# A nanobody against a Clostridiales DUF2461 protein

Our target is a DUF2461 domain-containing protein from a Clostridiales bacterium. The site combines a tryptophan-rich sheet surface with charged loops and neighbouring helices.

Target sequence: MTRMFQGFTEETIRFFLDIRFHNEVSFYRAHEDEYRKHVKEPFYQFIDSLAETMLSISPDIETRPSKCLARLRRDTRFTKDKSPFRDHLWLLFRRGGEMREGSVMYWFELGPDRLVWGLGFWGQNRPAMDALRKRMEEKPQEVRKVLRQCGIPDDTLHLFGDSYQRMKPPAGMPLELAMLYPLKEIYVQRVNIPFEACYQSSLSEIVAKDFLRLKPLYLLLRSAADEGRAQLDA

Starting nanobody: QVQLVESGGGLVQPGGSLRLSCAASGFTFSKYDMNWYRQVPGQGLEWVTSIEPLGFTNYADSVKGRFTVSRDNPKSTVSLQMNSLKPEDTGVYYCMAVRGPIDREEHWGQGTQVTVSS

Structure prediction before any mutation:
């Protein structure tokens, strides 16, 4: 059991800046204890602080810290940027045993230039979005209810995503659905949070509240993804 | 093709002002957090400021009250108004765009030189 989350620290941010400037295996090996103490351990504590909330959202969500936290080491075999280490980290919560690609997940990310969290897909999932569009056509009130239960978008949780230019919503579709209908991707992200919130132990409460608030949308998107996968198999 | 092009750098005396601009193309600008970084000679990159898609800003303590970041989503530009410049503000200023829920997507500009000296 990790200790209670007390906030990230300025040493957390300093490590990210240091590894960005000295992005080499030798630097990492010389500073590995600083990574563990100032980055990995606080992230593990943060994941543990959210675990009860995530299990209340769905009991099949993986919450073991080592399974949620991204690796610091990059896979650079097929990238232009050959820097071996990330200079920021994220954690994610998703259904255990699921393929990562296309899965619905909650995420939290911290780096020297970003403090963000939300709900969305890992990468593209056109079949899931097509399933969601079909639900908007066939059962619009069910989708509207989900958005209203979450209370989104508002000035704290904002909905994002690129749209297809040629995809037009059906005539007469309620506006709140019509603006979602042409989306290639969808994610909801916390906005308007001061960066300094990452230094406060209360960050856990803020993030947990946002994640719980998004439960109806998480379940809708997960169901759409499951339906989309089933249609490809048919 | 993704591009970020900074402009507006130059030589200025202490106490002076400059306005940097960054023009973006090849991606959906309105979905990205925009950042300014600077590289001080002999040091690493220093984060200066960020602005979210909807306009919320954060600043490094060293520039608070002197610098103002803004964005124009329809024109795909981000600007940095730098007032009360000091010699320690000297460096190459980079525009950086970032977004994504996971496996974040970053784009960096080529940089513009700012020199503050007598």
């Amino acid at each position: 059991m990790t200790r209670m989350f007390q906030g990230f620290t300025e040493e957390t941010i300093r490590f990210f800046l240091d590894i960005r400037f000295h992005n080499e295996v030798s630097f990492y090996r010389a500073h590995e204890d600083e990574y563990r103490k100032h980055v990995k351990e606080p992230f593990y504590q943060f994941i543990d602080s959210l675990a009860e909330t995530m299990l209340s959202i769905s009991p099949d969500i993986e919450t073991r810290p080592s399974k949620c936290l991204a690796r610091l080491r990059r896979d650079t075999r097929f990238t232009k940027d050959k820097s071996p280490f990330r200079d920021h980290l994220w954690l994610l919560f998703r259904r255990g045993g699921e393929m990562r690609e296309g899965s619905v997940m909650y995420w939290f990310e911290l780096g020297p230039d970003r403090l963000v969290w939300g709900l969305g897909f890992w990468g593209q999932n056109r079949p899931a979005m097509d399933a969601l569009r079909k639900r908007m056509e066939e059962k619009p009130q069910e989708v509207r209810k989900v958005l209203r239960q979450c209370g989104i978008p508002d000035d704290t949780l904002h909905l994002f995503g690129d749209s297809y230019q040629r995809m037009k919503p059906p005539a007469g579709m309620p506006l709140e659905l019509a603006m979602l209908y042409p989306l290639k991707e969808i994610y909801v992200q916390r906005v308007n949070i001061p960066f300094e919130a990452c230094y406060q132990s209360s960050l856990s409460e803020i993030v947990a509240k946002d994640f719980l608030r998004l439960k109806p949308l998480y379940l809708l998107l997960r169901s759409a993804a499951d339906e989309g996968r089933a249609q490809l198999d048919a | 093709q993704v591009q970020l092009v900074e402009s507006g750098g130059g030589l200025v005396q202490p106490g002076g002002s400059l306005r940097l601009s960054c023009a973006a193309s090849g991606f959906t600008f309105s979905k990205y957090d925009m950042n300014w970084y600077r590289q001080v000679p002999g040091q690493g990159l220093e984060w200066v400021t960020s602005i979210e898609p909807l306009g919320f800003t954060n600043y490094a303590d060293s520039v608070k009250g002197r610098f103002t970041v803004s964005r124009d989503n329809p024109k795909s530009t981000v600007s940095l108004q730098m007032n009360s410049l000091k010699p320690e503000d000297t460096g190459v200023y980079y525009c950086m765009a970032v977004r994504g829920p996971i496996d974040r997507e970053e784009h960096w500009g080529q940089g513009t030189q700012v020199t503050v000296s007598s």

Numbering runs sequentially along each chain, without an antibody scheme. Every structure and outcome here is computed, and none has been checked by experiment. Each design is built on the best so far, which we call the baseline.

## Across the three loops

We begin with F56Y/I102P, which, from what the model says, likely diminishes binding. In the baseline, the binder's Phe56 in CDR2 rests on the target's Asn192, Ile193 and Pro194. Its Ile102 in CDR3 sits among the target's Trp90, Leu92, Met105, Trp107 and Trp122. The variant has no reliable pose, and we cannot separate the two substitutions.

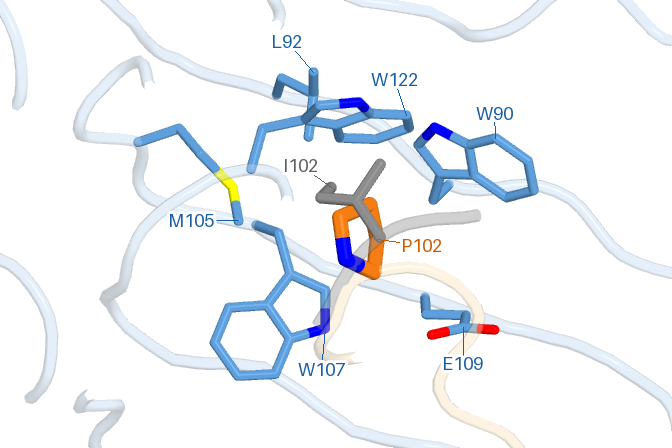
I102P beside the target's Trp90, Trp107 and Trp122, with the old side chain gray, the new one orange and target residues blue. Only one of the repeated predictions is pictured each time, with dashes for its possible hydrogen bonds; the text goes by what most predictions agree on, which may be fewer bonds.

The D33T variant loses heavily to the baseline on predicted affinity. Asp33 in CDR1 only grazes the target's Val116 and Gln189, yet with threonine the model cannot settle on a pose. Such light contacts don't explain the loss.

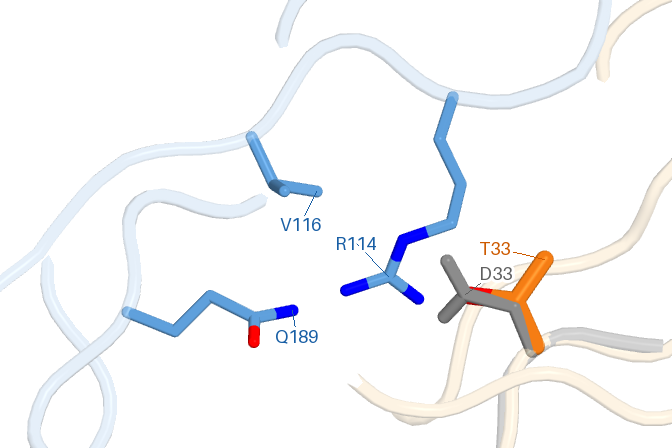
D33T, laid onto the baseline's pose, near the target's Arg114, Val116 and Gln189.

For M96N, we'd expect binding much weaker than the baseline's. Met96, at the base of CDR3, hardly reaches the target's Asp113, and asparagine leaves the placement uncertain. Perhaps methionine supports the nanobody's own structure.

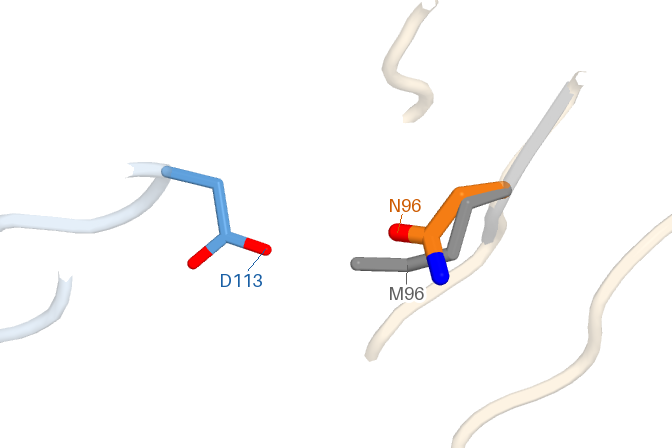
M96N, laid onto the baseline's pose, near the target's Asp113.

With T28Y, the binder underperforms the baseline in the prediction. Thr28 in CDR1 skims the target's Asp162, while tyrosine packs against it and hydrogen-bonds to Gln165. The added contacts leave this result unexplained.

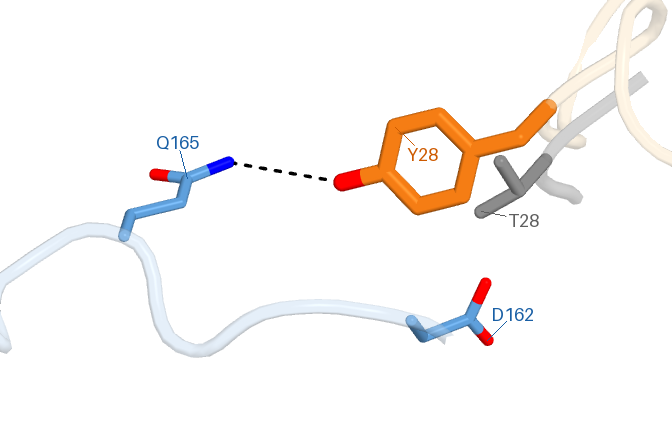
T28Y with the target's Asp162 and Gln165.

## CDR3 and the target's sheet

Next comes D33Y/R99K, which the model says likely has little effect on binding. Tyr33 goes beyond aspartate's light touch, packing on the target's Val116 and hydrogen-bonding to Gln189. In CDR3, lysine trades Arg99's salt bridge with the target's Glu185 for one with Asp162. The binder's Pro53 leaves the target's Phe160, so gains and losses may cancel. We keep the starting design.

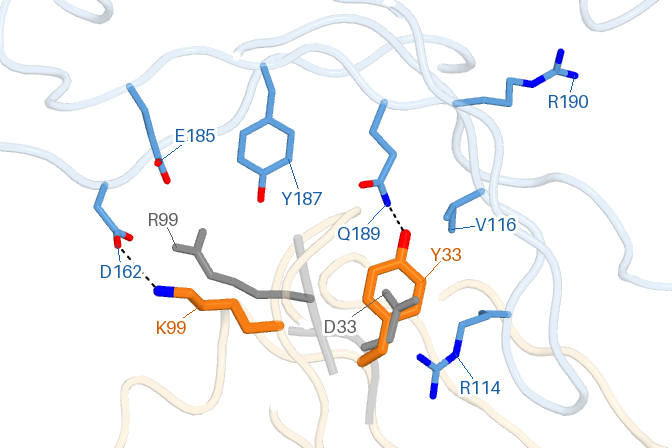
D33Y/R99K with the target's Val116, Asp162, Glu185 and Gln189.

The R104S variant loses badly on predicted affinity. The binder's Arg104 forms a salt bridge with the target's Glu109, despite lying near the like-charged Arg114. Serine has neither the reach nor the charge for that pairing, which may be why no dependable pose emerges.

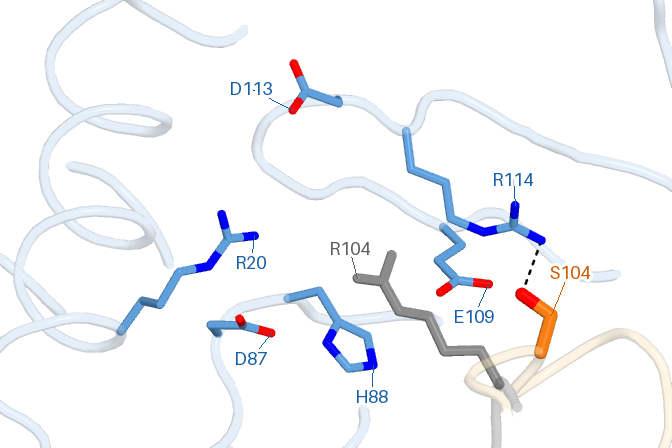
R104S with the target's Glu109 and Arg114.

For R99K/G100L, we'd expect stronger binding than the baseline's. Lys99 again switches from the target's Glu185 to Asp162. Where Gly100 only brushed the target, leucine packs on Val116 and makes a backbone hydrogen bond to Tyr187.

The rest of the loop adjusts too. Ile102 lets go of the target's Leu92 and Met105 but gains a backbone hydrogen bond to Glu109, and the binder's Asp103 engages Arg86 and His88. Leucine may fill a gap and steady the loop, though neither substitution is tested alone. Both enter the baseline.

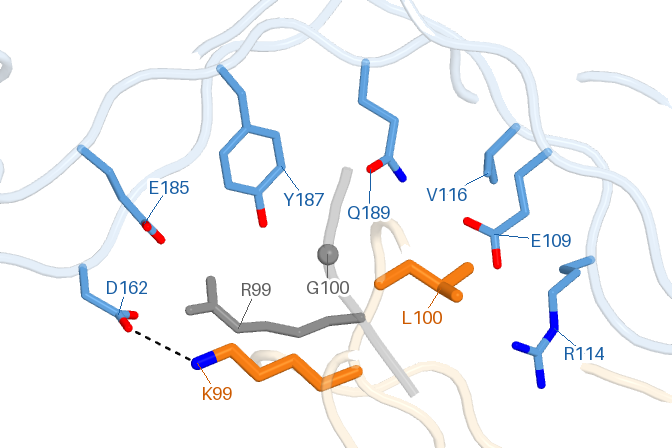
R99K/G100L with the target's Val116, Asp162, Glu185 and Tyr187.

## The CDR2 edge and the charged contacts

With F56L, the binder is predicted to underperform the baseline by a wide margin. Phenylalanine's ring lies along the target's Asn192 to Pro194, while leucine yields no trustworthy pose. This stretch seems to want a broad, flat face, beyond mere hydrophobicity.

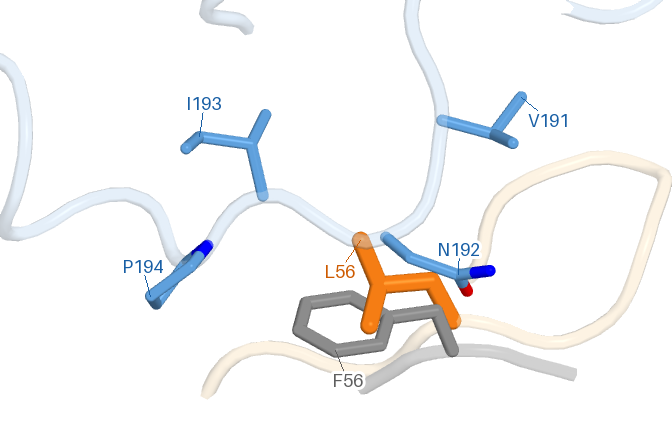
F56L with the target's Asn192, Ile193 and Pro194.

Now take K99R/D103I, which by the model's account likely diminishes binding. Arg99 keeps lysine's bridge to the target's Asp162 and adds Glu185, which the binder's Arg104 loses. Isoleucine gives up Asp103's bonds to the target's Arg86 and His88 and its packing on Trp90, and just grazes Gly123. Losing that polar anchor is a plausible cause, but the pair leaves it open.

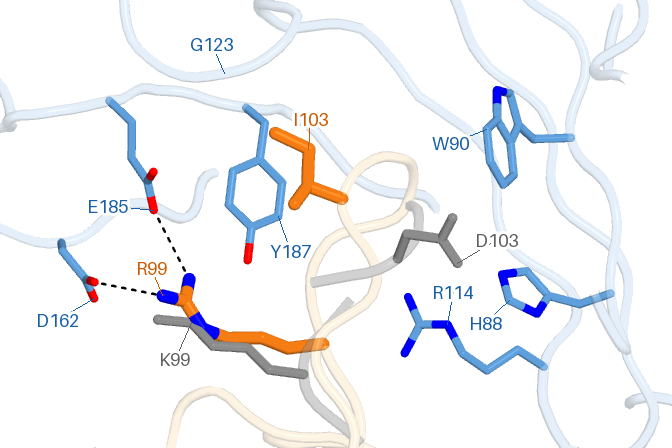
K99R/D103I with the target's His88, Trp90, Asp162 and Glu185.

The N35L/D103E variant loses to the baseline on computed affinity. In CDR1, Leu35 packs on the target's Asp113, which asparagine scarcely met. Glu103 keeps its charge but rests on the target's Trp122, away from Arg86 and His88. Side-chain length may matter here, although Leu35 could share the cost.

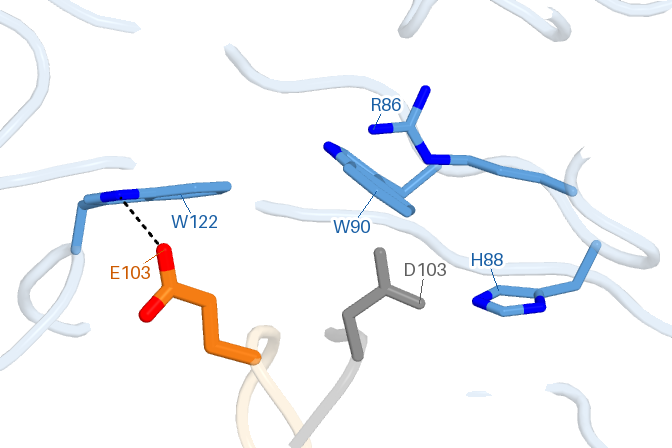
D103E with the target's Arg86, His88 and Trp122.

## The tip of CDR3 and its flanks

For K31E/I102A, we'd expect weaker binding than the baseline's. In CDR1, glutamate turns Lys31's salt bridge with the target's Asp162 into a meeting of like charges. Ala102 still touches the target's Trp90 and Trp122 but loses Trp107. Either change could hurt.

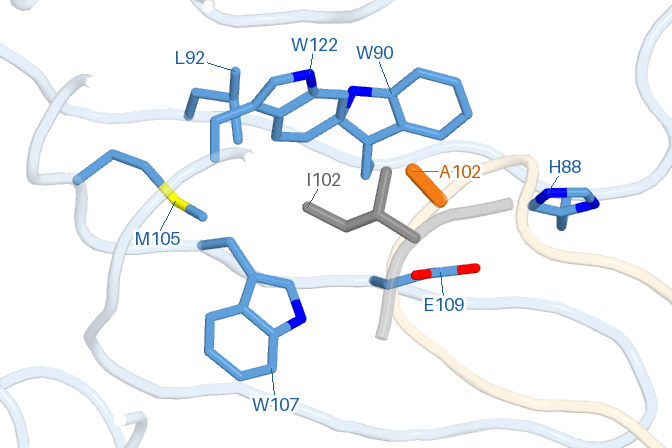
I102A with the target's Trp90, Trp107 and Trp122.

With I102L, the binder far outperforms the baseline in the prediction. Leucine keeps isoleucine's partners: the target's three tryptophans and, through the backbone, Glu109. Elsewhere, the binder's Pro101 reaches the target's Trp122, and framework Gln39 and Leu45 pack on Phe21 and Arg20 respectively. Moving the side-chain branch outward may let the whole nanobody seat better. We carry Leu102 forward.

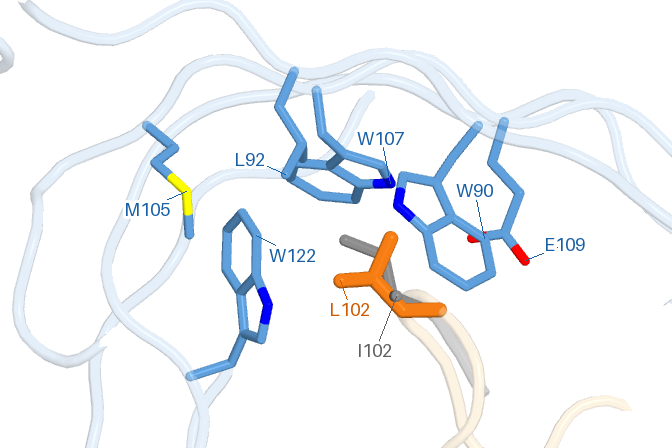
I102L with the target's Trp90, Trp107, Glu109 and Trp122.

Then comes R104D, which the model says likely diminishes binding sharply. In this baseline, the binder's Arg104 bridges to the target's Asp162 and Glu185. Aspartate would repel those partners, and the pose becomes uncertain. As with serine, removing the positive charge appears costly.

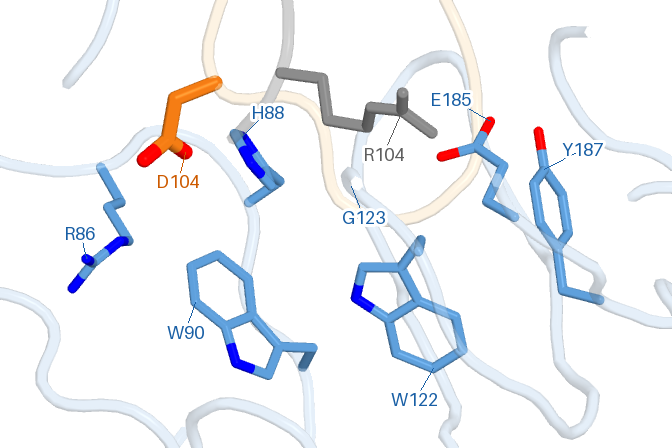
R104D, laid onto the baseline's pose, with the target's Arg86, His88 and Glu185.

The D103Q variant loses by a large margin on predicted affinity. Aspartate's contacts with the target's Arg86, His88 and Trp90 give way to a faint touch on Gly123, and framework packing on Leu17, Arg20 and Phe21 is lost. This substitution stands alone, so it is our clearest evidence that the short acid anchors the loop.

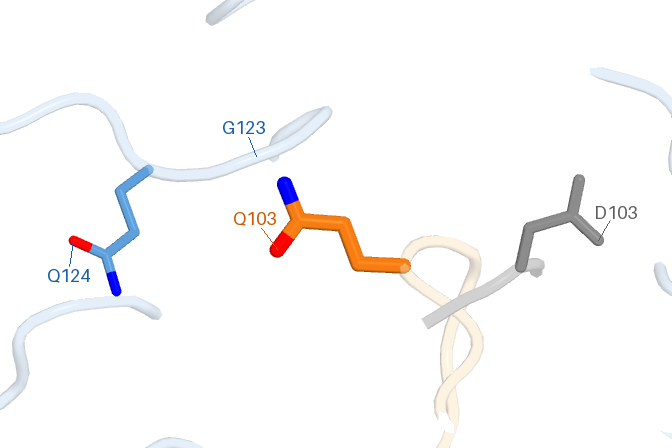
D103Q near the target's Gly123 and Gln124, with the old binder laid onto the new pose.

## The aromatic contacts of CDR2 and CDR3

For F56Y/D103Q, we'd expect much weaker binding than the baseline's. Tyr56 keeps phenylalanine's partners, but Gln103 holds no lasting contact, and the binder's Leu100 loses the target's Val116 and Tyr187. Given the previous design, glutamine could account for most of this.

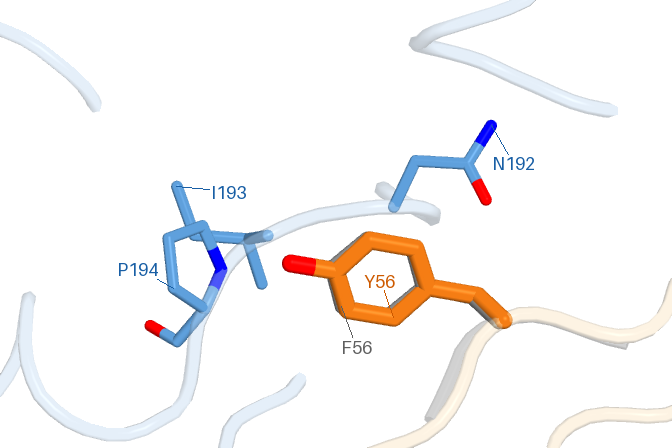
F56Y with the target's Asn192, Ile193 and Pro194.

With F56Y alone, the binder is predicted to underperform the baseline. The ring still covers the target's Asn192 to Pro194, while framework Tyr37 loses the target's Leu17. The contacts don't show why the added hydroxyl costs anything.

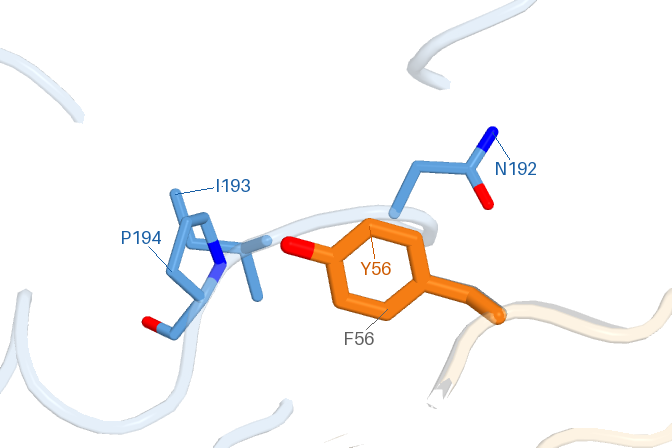
The single substitution F56Y against the target's Asn192 to Pro194.

We turn to L102F, which, from what the model says, likely enhances binding. Phenylalanine keeps leucine's contacts, adds packing on the target's Leu92, and makes further backbone hydrogen bonds to His88 and Arg114. Although the binder's Tyr37 leaves Leu17, the larger ring probably fills this aromatic pocket more fully. It joins the baseline.

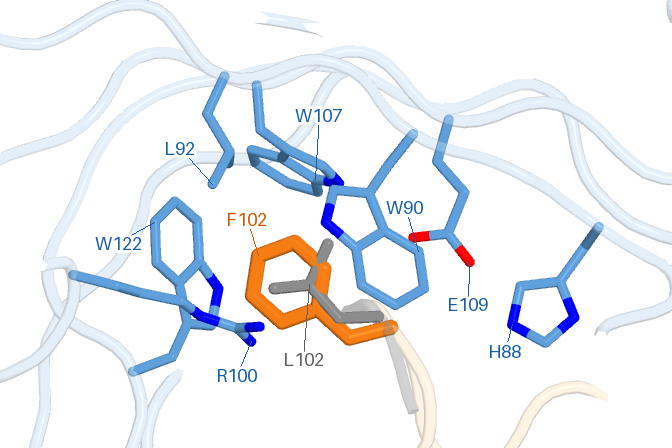
L102F with the target's His88, Trp90, Leu92, Trp107 and Trp122.

## What this target wants

The best design carries R99K/G100L/I102F. It has a confidently modelled interface and is predicted to bind far better than the start.

Final nanobody: QVQLVESGGGLVQPGGSLRLSCAASGFTFSKYDMNWYRQVPGQGLEWVTSIEPLGFTNYADSVKGRFTVSRDNPKSTVSLQMNSLKPEDTGVYYCMAVKLPFDREEHWGQGTQVTVSS

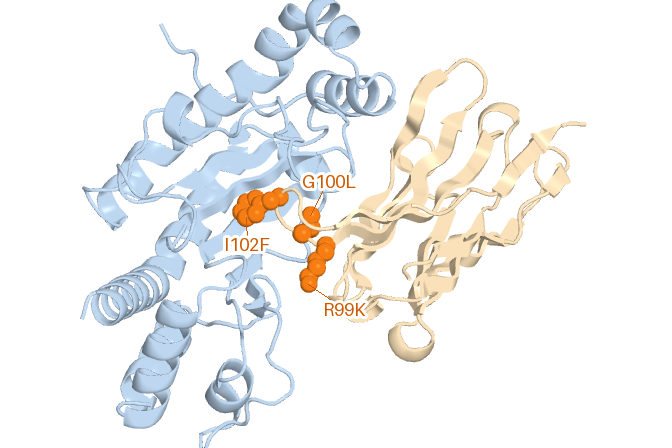
The final complex, with the target pale blue, the binder pale orange and side chains that differ from the start as orange spheres.

The predictions favor a large hydrophobic side chain at binder position 102, among the target's tryptophans, with phenylalanine ahead of leucine and leucine ahead of isoleucine. They also favor Leu100 against the target's Val116 together with Lys99 near Asp162.

Around that core, they favor a short acid at binder position 103, facing the target's Arg86 and His88, and arginine at 104, facing Asp162 and Glu185. In CDR2, phenylalanine at 56 suits the target's Asn192 to Pro194 better than tyrosine, and much better than leucine.

They argue against removing the charge at 103 or 104 and, less firmly because these came in pairs, against alanine or proline at 102 and an acid at 31. Finally, contacts alone are a poor guide: Tyr28 adds some and still lowers predicted affinity, while Asp33 and Met96 hardly meet the target, yet D33T and M96N are both very costly in the model.